Interviewer: An arginine flanked by lysines stands out on one helix of our target, a DUF4248 domain-containing protein from Bacteroides.

The target reads: MNNNEPAAEHYSINGFKYFSELAKEYFPDLANASSASKKMRKRIKADKTLNEQLAAAYYTCQTIDISPEMQLILYRHWGPPHIDLPTNV

The starting minibinder, 90 residues long, reads: MSEEERRRLEEEAERRQRRADGRADRLIERLARAGLPERALERLRHIFDDLIGRSVGDDEEEAEEADKLLQAYFELAEEIIEELRRRRNQ

Modelled complex:
Amino acid sequence: MNNNEPAAEHYSINGFKYFSELAKEYFPDLANASSASKKMRKRIKADKTLNEQLAAAYYTCQTIDISPEMQLILYRHWGPPHIDLPTNV
Amino acid sequence: MSEEERRRLEEEAERRQRRADGRADRLIERLARAGLPERALERLRHIFDDLIGRSVGDDEEEAEEADKLLQAYFELAEEIIEELRRRRNQ
């Protein structure tokens, strides 16, 4: 069987994270990380409330290293990153 | 702007993205074979992925800036590959 890791242990905020890595976690159905990064920035830009909250934490379109605060803002707005069933990391 | 024009522009951006993704993949593979440490390969891969995505985004100024940085990183990667090969011949 293949349900060997709990989802809660896969999502922790313990420091900076690459934007493209987080984007792949939120959009795992996209073929590559560059597409995931593009989609994530577009979604942030389209959501005025999220964009304003991230900007207050010093996010810009050039931010590559996503701070714990930015990760928490995203988590509160979108929930944890999507996980394709049945496996995840 | 017509729907046809929008679709054509999107297709052009997708082709540019595919070319950039391919070049990044090849450079990462060449750097790995030349002996660049895994930690450095991982960071460079994430930098490439982010800059490629930004270079085909909707904001023209941000996309142009990202493309300039991306090309500079590509050129740096080529230089590092050559240097690593040079060291191996010593």
């Amino acid at each position: 069987m293949n349900n060997n890791e709990p989802a809660a242990e896969h999502y922790s905020i313990n420091g900076f994270k690459y934007f493209s890595e987080l984007a792949k976690e939120y959009f795992p159905d996209l073929a590559n990380a560059s597409s995931a990064s593009k989609k994530m920035r577009k979604r942030i830009k389209a959501d005025k409330t999220l964009n304003e909250q991230l900007a207050a934490a010093y996010y810009t379109c050039q931010t590559i290293d996503i701070s714990p605060e930015m990760q928490l803002i995203l988590y509160r707005h979108w929930g944890p990153p999507h996980i394709d069933l049945p496996t995840n990391v | 702007m017509s729907e046809e024009e929008r679709r054509r522009l999107e297709e052009e951006a997708e082709r540019r993205q595919r070319r950039a993704d391919g070049r990044a993949d090849r450079l990462i593979e060449r750097l790995a074979r030349a002996g660049l440490p895994e930690r450095a390969l991982e960071r460079l891969r994430h930098i490439f992925d982010d800059l490629i995505g930004r270079s085909v985004g909707d904001d023209e100024e941000e996309a142009e800036e990202a493309d300039k940085l991306l090309q500079a990183y590509f050129e740096l990667a080529e230089e590092i590959i050559e240097e690593l090969r040079r060291r191996r011949n010593q």

What kind of evidence do we have?

Designer: Every structure and binding effect here is a computed prediction, and none is measured. That arginine is the target's R41. Each mutant carries substitutions in the binder and is compared with the baseline, the best design so far.

Interviewer: What do H46→Y and D50→T in helix 2 do, with E62→W in helix 3?

Designer: The starting design has no reliable placement on the target, so its contacts are unknown. This mutant comes out behind in the prediction. It cannot be placed either, leaving the reason open.

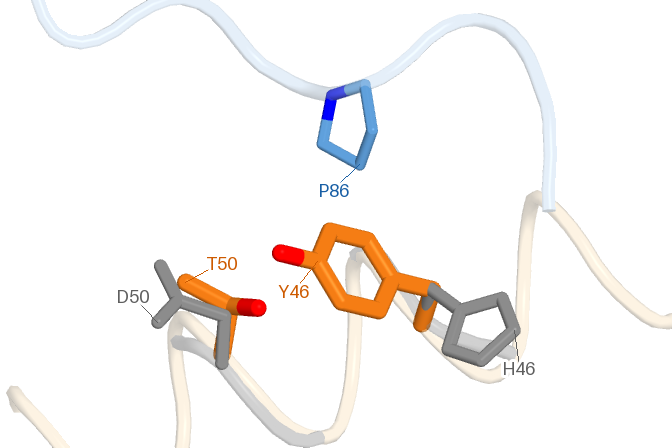
H46→Y and D50→T near target P86, with the old binder laid onto the new pose, old side chains gray, new ones orange and target residues blue. The close-ups each come from a single predicted structure, whose polar contacts are dashed; only those that persist from model to model count as bonds in the text.

Interviewer: And D49→A alone, in helix 2?

Designer: Predicted affinity rises sharply, and this becomes the baseline. A definite pose emerges, with A49 against target A33. That small nonpolar neighbor probably suits a methyl group better than a carboxylate.

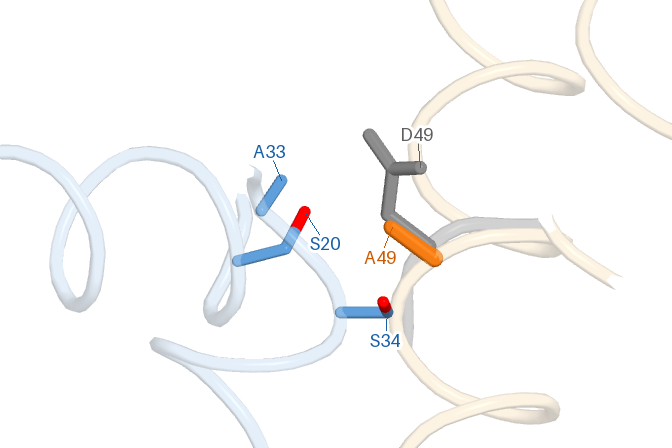
D49→A beside target S20, A33 and S34.

Interviewer: What about R43→K, R54→Y and E62→Q?

Designer: R43 touches target Y18 and forms a salt bridge with target D65. R54 lies against target R41 and Q62, and E62 against target C61. The mutant comes out far behind in the prediction. Its placement becomes uncertain, and no single substitution can be blamed.

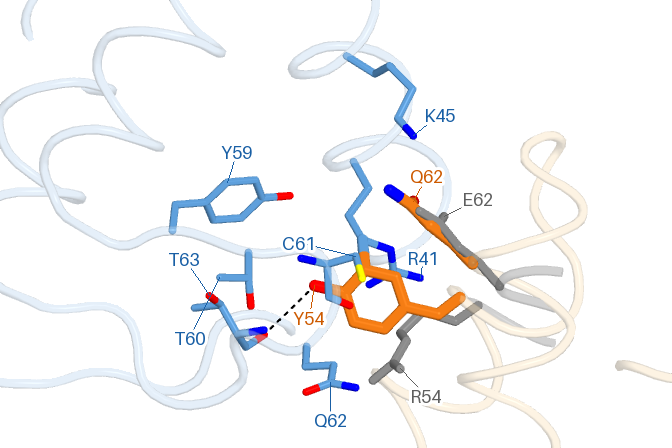
R54→Y and E62→Q near target R41, C61 and Q62.

Interviewer: How about P37→S, R54→I and L69→R?

Designer: Loop residue P37 and helix 3's L69 make no lasting contact, while R54 holds its positive charge near target R41. Predicted affinity is much higher, so all three carry forward. I54 rests on target R41 and Q62, and R69 hydrogen-bonds to that glutamine. Binder H46 and D50 gain hydrogen bonds with target S20, though salt bridges to target K42 and K45 disappear. Relief of charge repulsion plausibly contributes, but it is not isolated.

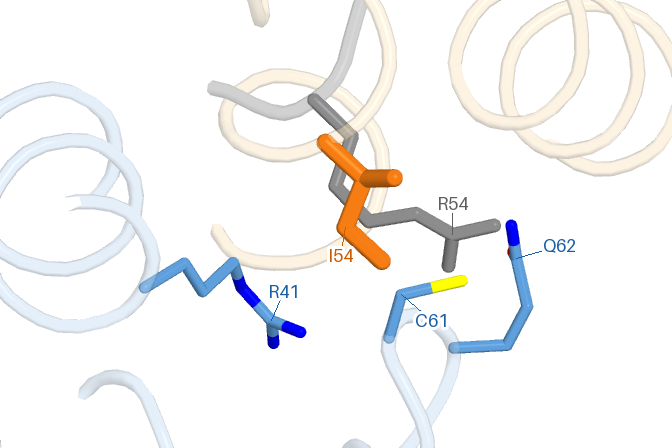
R54→I beside target R41, C61 and Q62.

Interviewer: What happens with R43→N, H46→N, A49→S and G53→H?

Designer: Along helix 2, R43 meets target Y18, H46 meets target Y18, S20 and E21, and A49 meets target A33 and S34. G53 grazes target S34, S37 and K38. The set is expected to hurt badly. The binder moves to another pose, where N43 hydrogen-bonds to the backbone of target W78 and the other three lack steady contacts. Perhaps too much of the binding face changes at once.

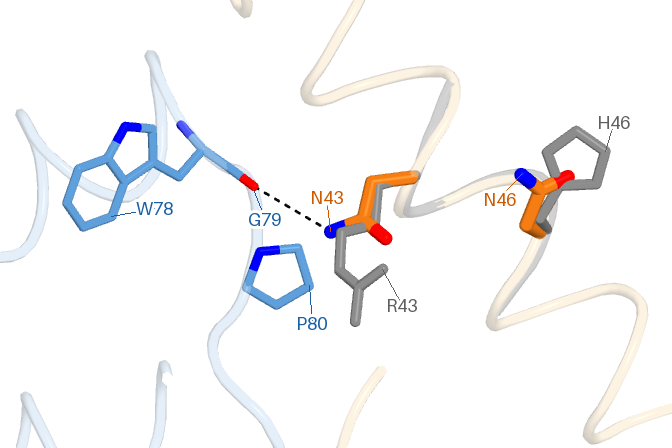
H46→N and R43→N near target W78, G79 and P80, with the old binder laid onto the new pose.

Interviewer: And D21→A, in helix 1?

Designer: D21 hydrogen-bonds to target N32 and S34. Predicted affinity falls steeply. Alanine makes no stable contact, and although new contacts appear elsewhere, they apparently cannot replace those hydrogen bonds.

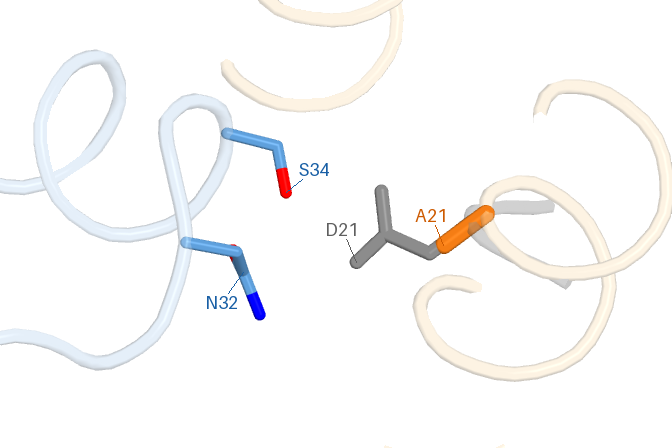
D21→A beside target N32 and S34.

Interviewer: What about Q17→L, one turn away?

Designer: Q17 hydrogen-bonds to target S34 and S35. Predicted affinity is about unchanged, and the baseline stays. Leucine leans on target S34, while binder H46 loses its backbone hydrogen bond to target S20. Packing may roughly offset the lost polar contacts.

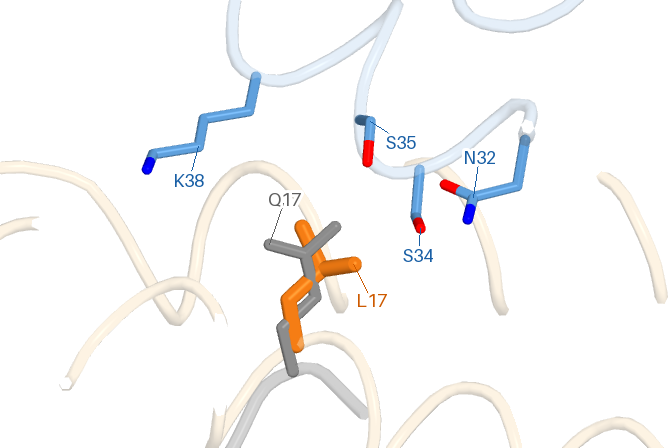
Q17→L near target S34 and S35.

Interviewer: How do R43→Y, H46→R, I52→V and A66→M fare?

Designer: R43 and H46 sit at the target's Y18 patch, I52 touches target S34, and A66 just reaches target Q62. Predicted affinity is far lower. R46 gains a salt bridge with target E21 and M66 meets target Q62, but binder E62 and E65 lose contacts with that glutamine, and A49 leaves target S34. The new contacts may come at the expense of better ones.

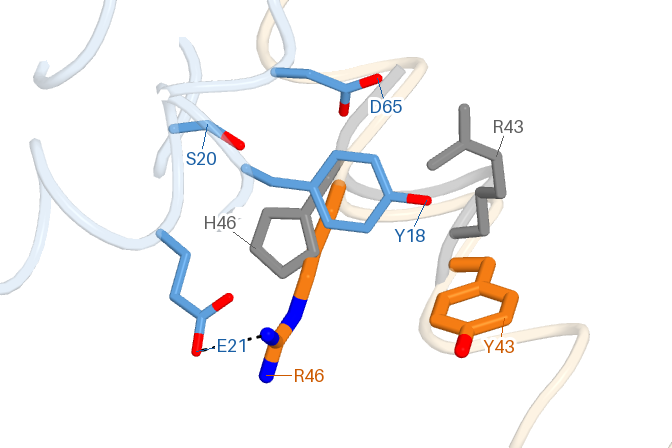
H46→R and R43→Y near target Y18, S20 and E21.

Interviewer: And R43→P, D50→L and E65→V?

Designer: R43 touches target Y18, and E65 target Q62. D50 nestles against target F19, S20 and I64, hydrogen-bonds to target S20 and S37, and pairs with target R41. The trio is predicted to diminish binding greatly. No dependable pose remains. Leucine cannot supply the aspartate's polar bonds and proline disrupts helices, so either could be responsible.

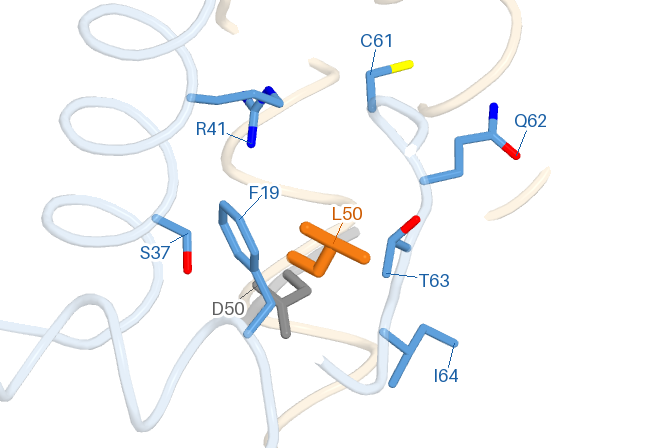
D50→L among target F19, S37, R41 and I64.

Interviewer: What does G53→N do alone?

Designer: The glycine skims the target helix at S34, S37 and K38. This mutant comes out far behind in the prediction. It has no settled pose, which suggests that the helices approach too closely to admit asparagine.

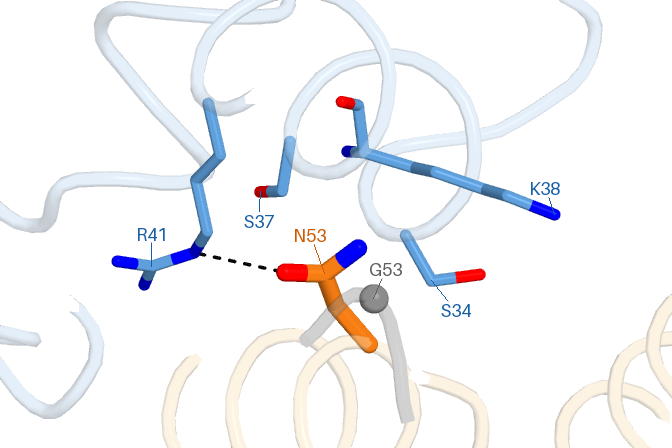
G53→N facing target S34, S37, K38 and R41.

Interviewer: And G53→Q, a longer, more flexible amide in the same spot?

Designer: Again predicted affinity falls a long way. The placement is uncertain here too, so extra reach does not seem to relieve the crowding.

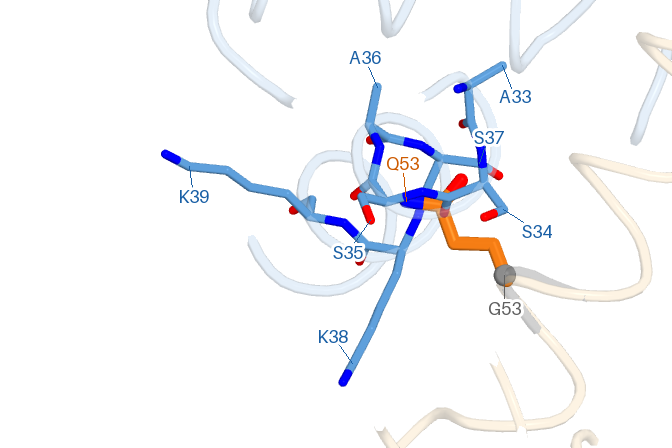
G53→Q near target S34, S37 and K38, with the mutant laid onto the earlier pose.

Interviewer: What about D21→N, R43→Y, I47→T and E62→R?

Designer: D21 bonds to target N32 and S34, R43 touches target Y18, and I47 brushes target I64. E62 contacts target C61 and Q62 and pairs with target K45. Together the substitutions are expected to hurt severely. No clear pose survives. Removing two acids and placing arginine near a target lysine may suit this basic surface poorly.

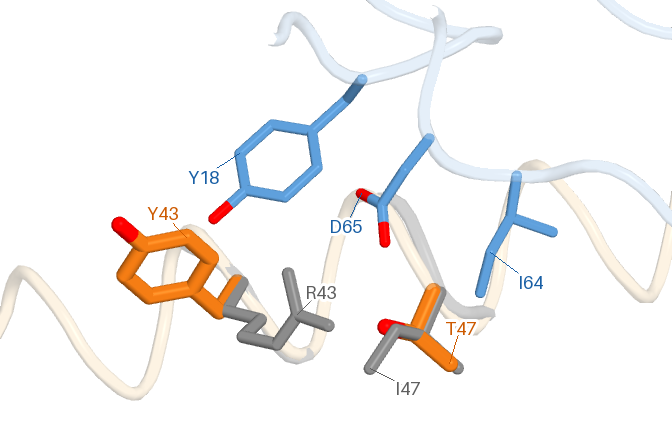
R43→Y and I47→T near target Y18, I64 and D65, with the mutant laid onto the earlier pose.

Interviewer: How about Q17→H, E42→H, G57→L and E65→Q?

Designer: Q17 bonds to target S34 and S35, and E65 touches target Q62. E42 and loop residue G57 have no regular partner. The mutant comes out ahead in the prediction and becomes the baseline. L57 lies across target K38, R41 and K42, and H42 reaches target Y18. H17 still contacts both serines and Q65 the glutamine, while binder E62 loses its salt bridge with target K45. Lysine and arginine have hydrocarbon stems that leucine can cover, so added packing is a plausible cause, though the credit belongs to the group.

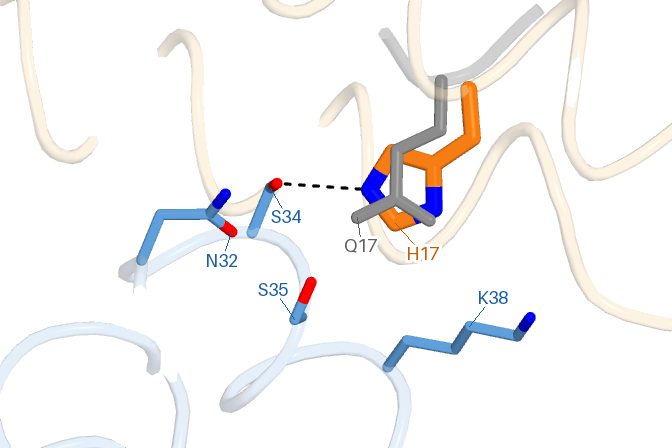
Q17→H near target N32, S34 and S35.

Interviewer: What follows from H42→E, A49→Y, Q65→E and A66→D?

Designer: H42 rests on target Y18 and A49 on target A33 and S34. Q65 and, faintly, A66 touch target Q62. Predicted affinity is much lower. Y49 keeps the same neighbors and D66 hydrogen-bonds to target Q62, but E42 and E65 largely disengage, and binder I54 and E62 leave target C61. The bulky tyrosine might be wedging the surfaces apart.

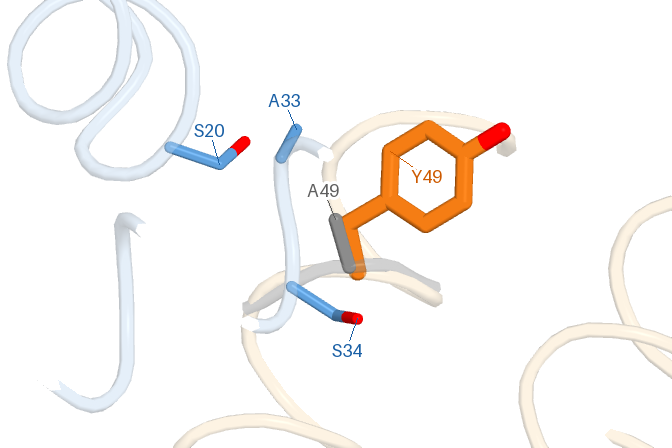
A49→Y beside target S20, A33 and S34.

Interviewer: And G53→A, D67→R and I80→E?

Designer: G53 lightly touches the target helix, while D67 and I80 in helix 3 have no steady target partner. This combination is predicted to diminish binding sharply. None of the new residues holds a contact, and binder V56 leaves target K38. The contacts explain little here, though crowding at 53 or a disturbed binder fold is possible.

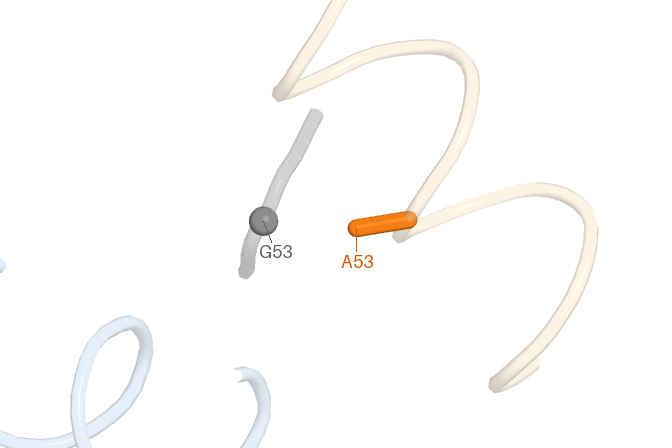
G53→A, with the old binder laid onto the new pose and no target residue close enough to draw.

Interviewer: What about I52→R, I54→Y and E62→K?

Designer: I52 sits on target S34, I54 on target R41, C61 and Q62, and E62 on the latter two. Predicted affinity falls heavily. The binder cannot be placed with confidence. Added positive charge near a basic site, or a ring too large for position 54, could account for that.

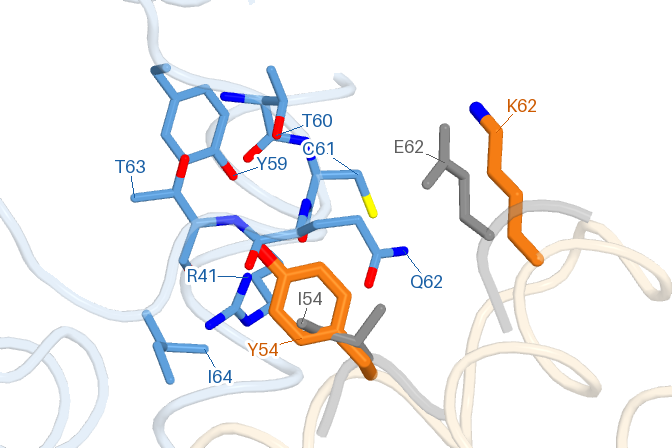
I54→Y and E62→K near target R41, C61 and Q62, with the mutant laid onto the earlier pose.

Interviewer: How do R43→L, A49→Y and L57→W compare?

Designer: R43 touches target Y18, A49 target A33 and S34, and L57 target K38, R41 and K42. The mutant comes out far behind in the prediction. L43 and Y49 keep those partners, W57 trades target K38 for K45, and binder I54 loses target C61. Larger rings may shift the fit, but their effects cannot be separated.

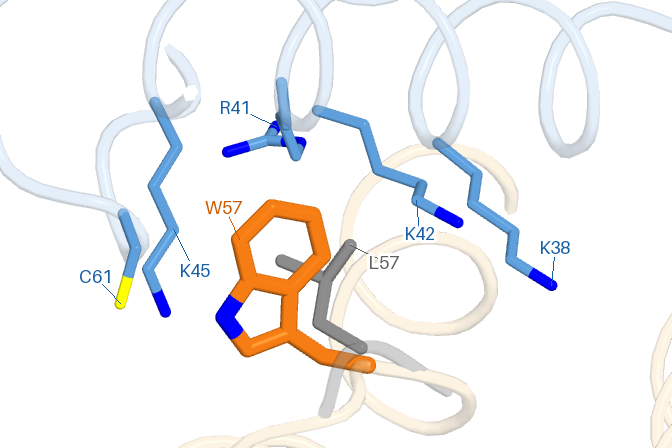
L57→W near target K38, R41, K42 and K45.

Interviewer: And D21→A, A49→I, G53→A and R69→E?

Designer: D21 hydrogen-bonds to target S34 and R69 to target Q62, while A49 and G53 face the target helix around S34. These are expected to hurt a great deal. Both hydrogen bonds vanish. I49 and A53 do press against that helix, but binder H46 loses its backbone bond to target S20 and D50 leaves target F19. Lost polar anchors and added bulk probably both count.

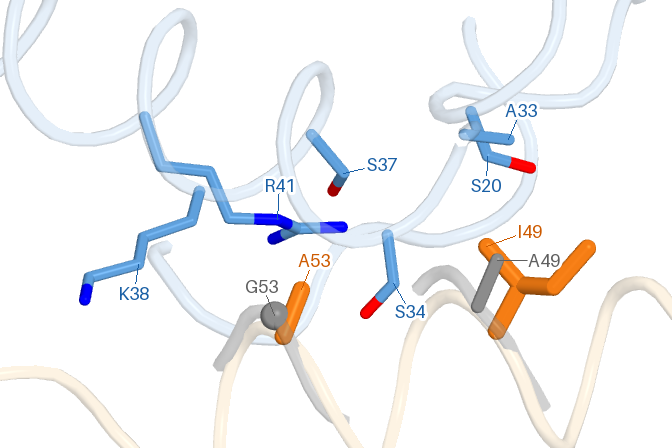
A49→I and G53→A facing target A33, S34 and K38.

Interviewer: What do I47→P, L51→G, E62→D and A66→Q do?

Designer: I47 and L51 graze target I64, E62 engages target C61 and Q62, and A66 brushes that glutamine. Predicted affinity is far lower. No trustworthy pose is left, perhaps because proline and glycine destabilize helix 2, which presents most of the interface.

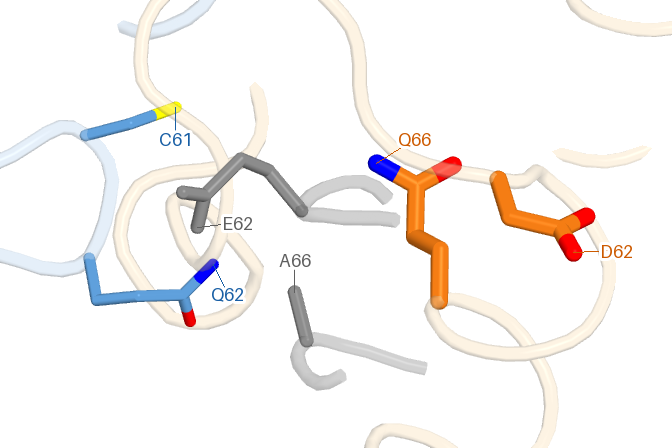
E62→D and A66→Q near target C61 and Q62, with the mutant laid onto the earlier pose.

Interviewer: Which design stands best overall?

Designer: The one combining D49→A, then P37→S, R54→I and L69→R, then Q17→H, E42→H, G57→L and E65→Q. Its predicted affinity is much higher than the starting design's, and its modelled interface is confident.

It reads: MSEEERRRLEEEAERRHRRADGRADRLIERLARAGLSERALHRLRHIFADLIGISVLDDEEEAEQADKRLQAYFELAEEIIEELRRRRNQ

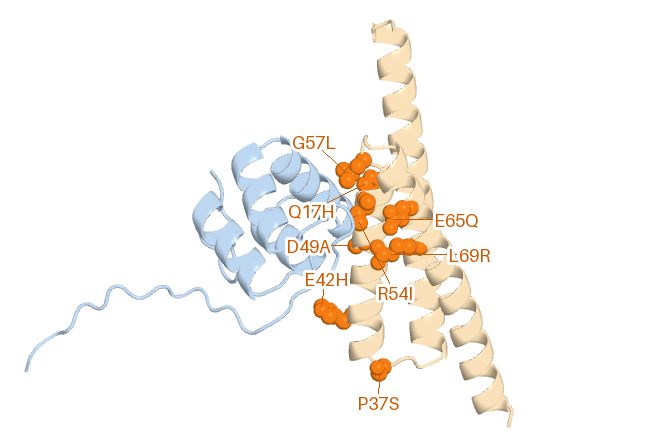
The final complex, with the target pale blue, the binder pale orange and side chains that differ from the start as orange spheres.

Interviewer: So what does this target want from a binder?

Designer: The predictions favor an intact helix 2 with very small residues facing the target around A33 and S34: alanine at 49 and glycine at 53. Between them, D50 pairs with target R41 and hydrogen-bonds to target S20 and S37, while D21 anchors helix 1 at target S34. Single substitutions support the choices at 21, 49 and 53, and show that 17 tolerates leucine. The rest is inferred from grouped changes and contacts.

Around that center, the favored design lays aliphatic I54, V56 and L57 against the target's basic side chains. Binder H42, R43 and H46 surround target Y18, and polar E62, Q65 and R69 meet target Q62. The predictions argue against bulk at 49 or 53, large rings at 54 or 57, positive charge at 54 or 62, removing the aspartates at 21 or 50, and putting proline in helix 2.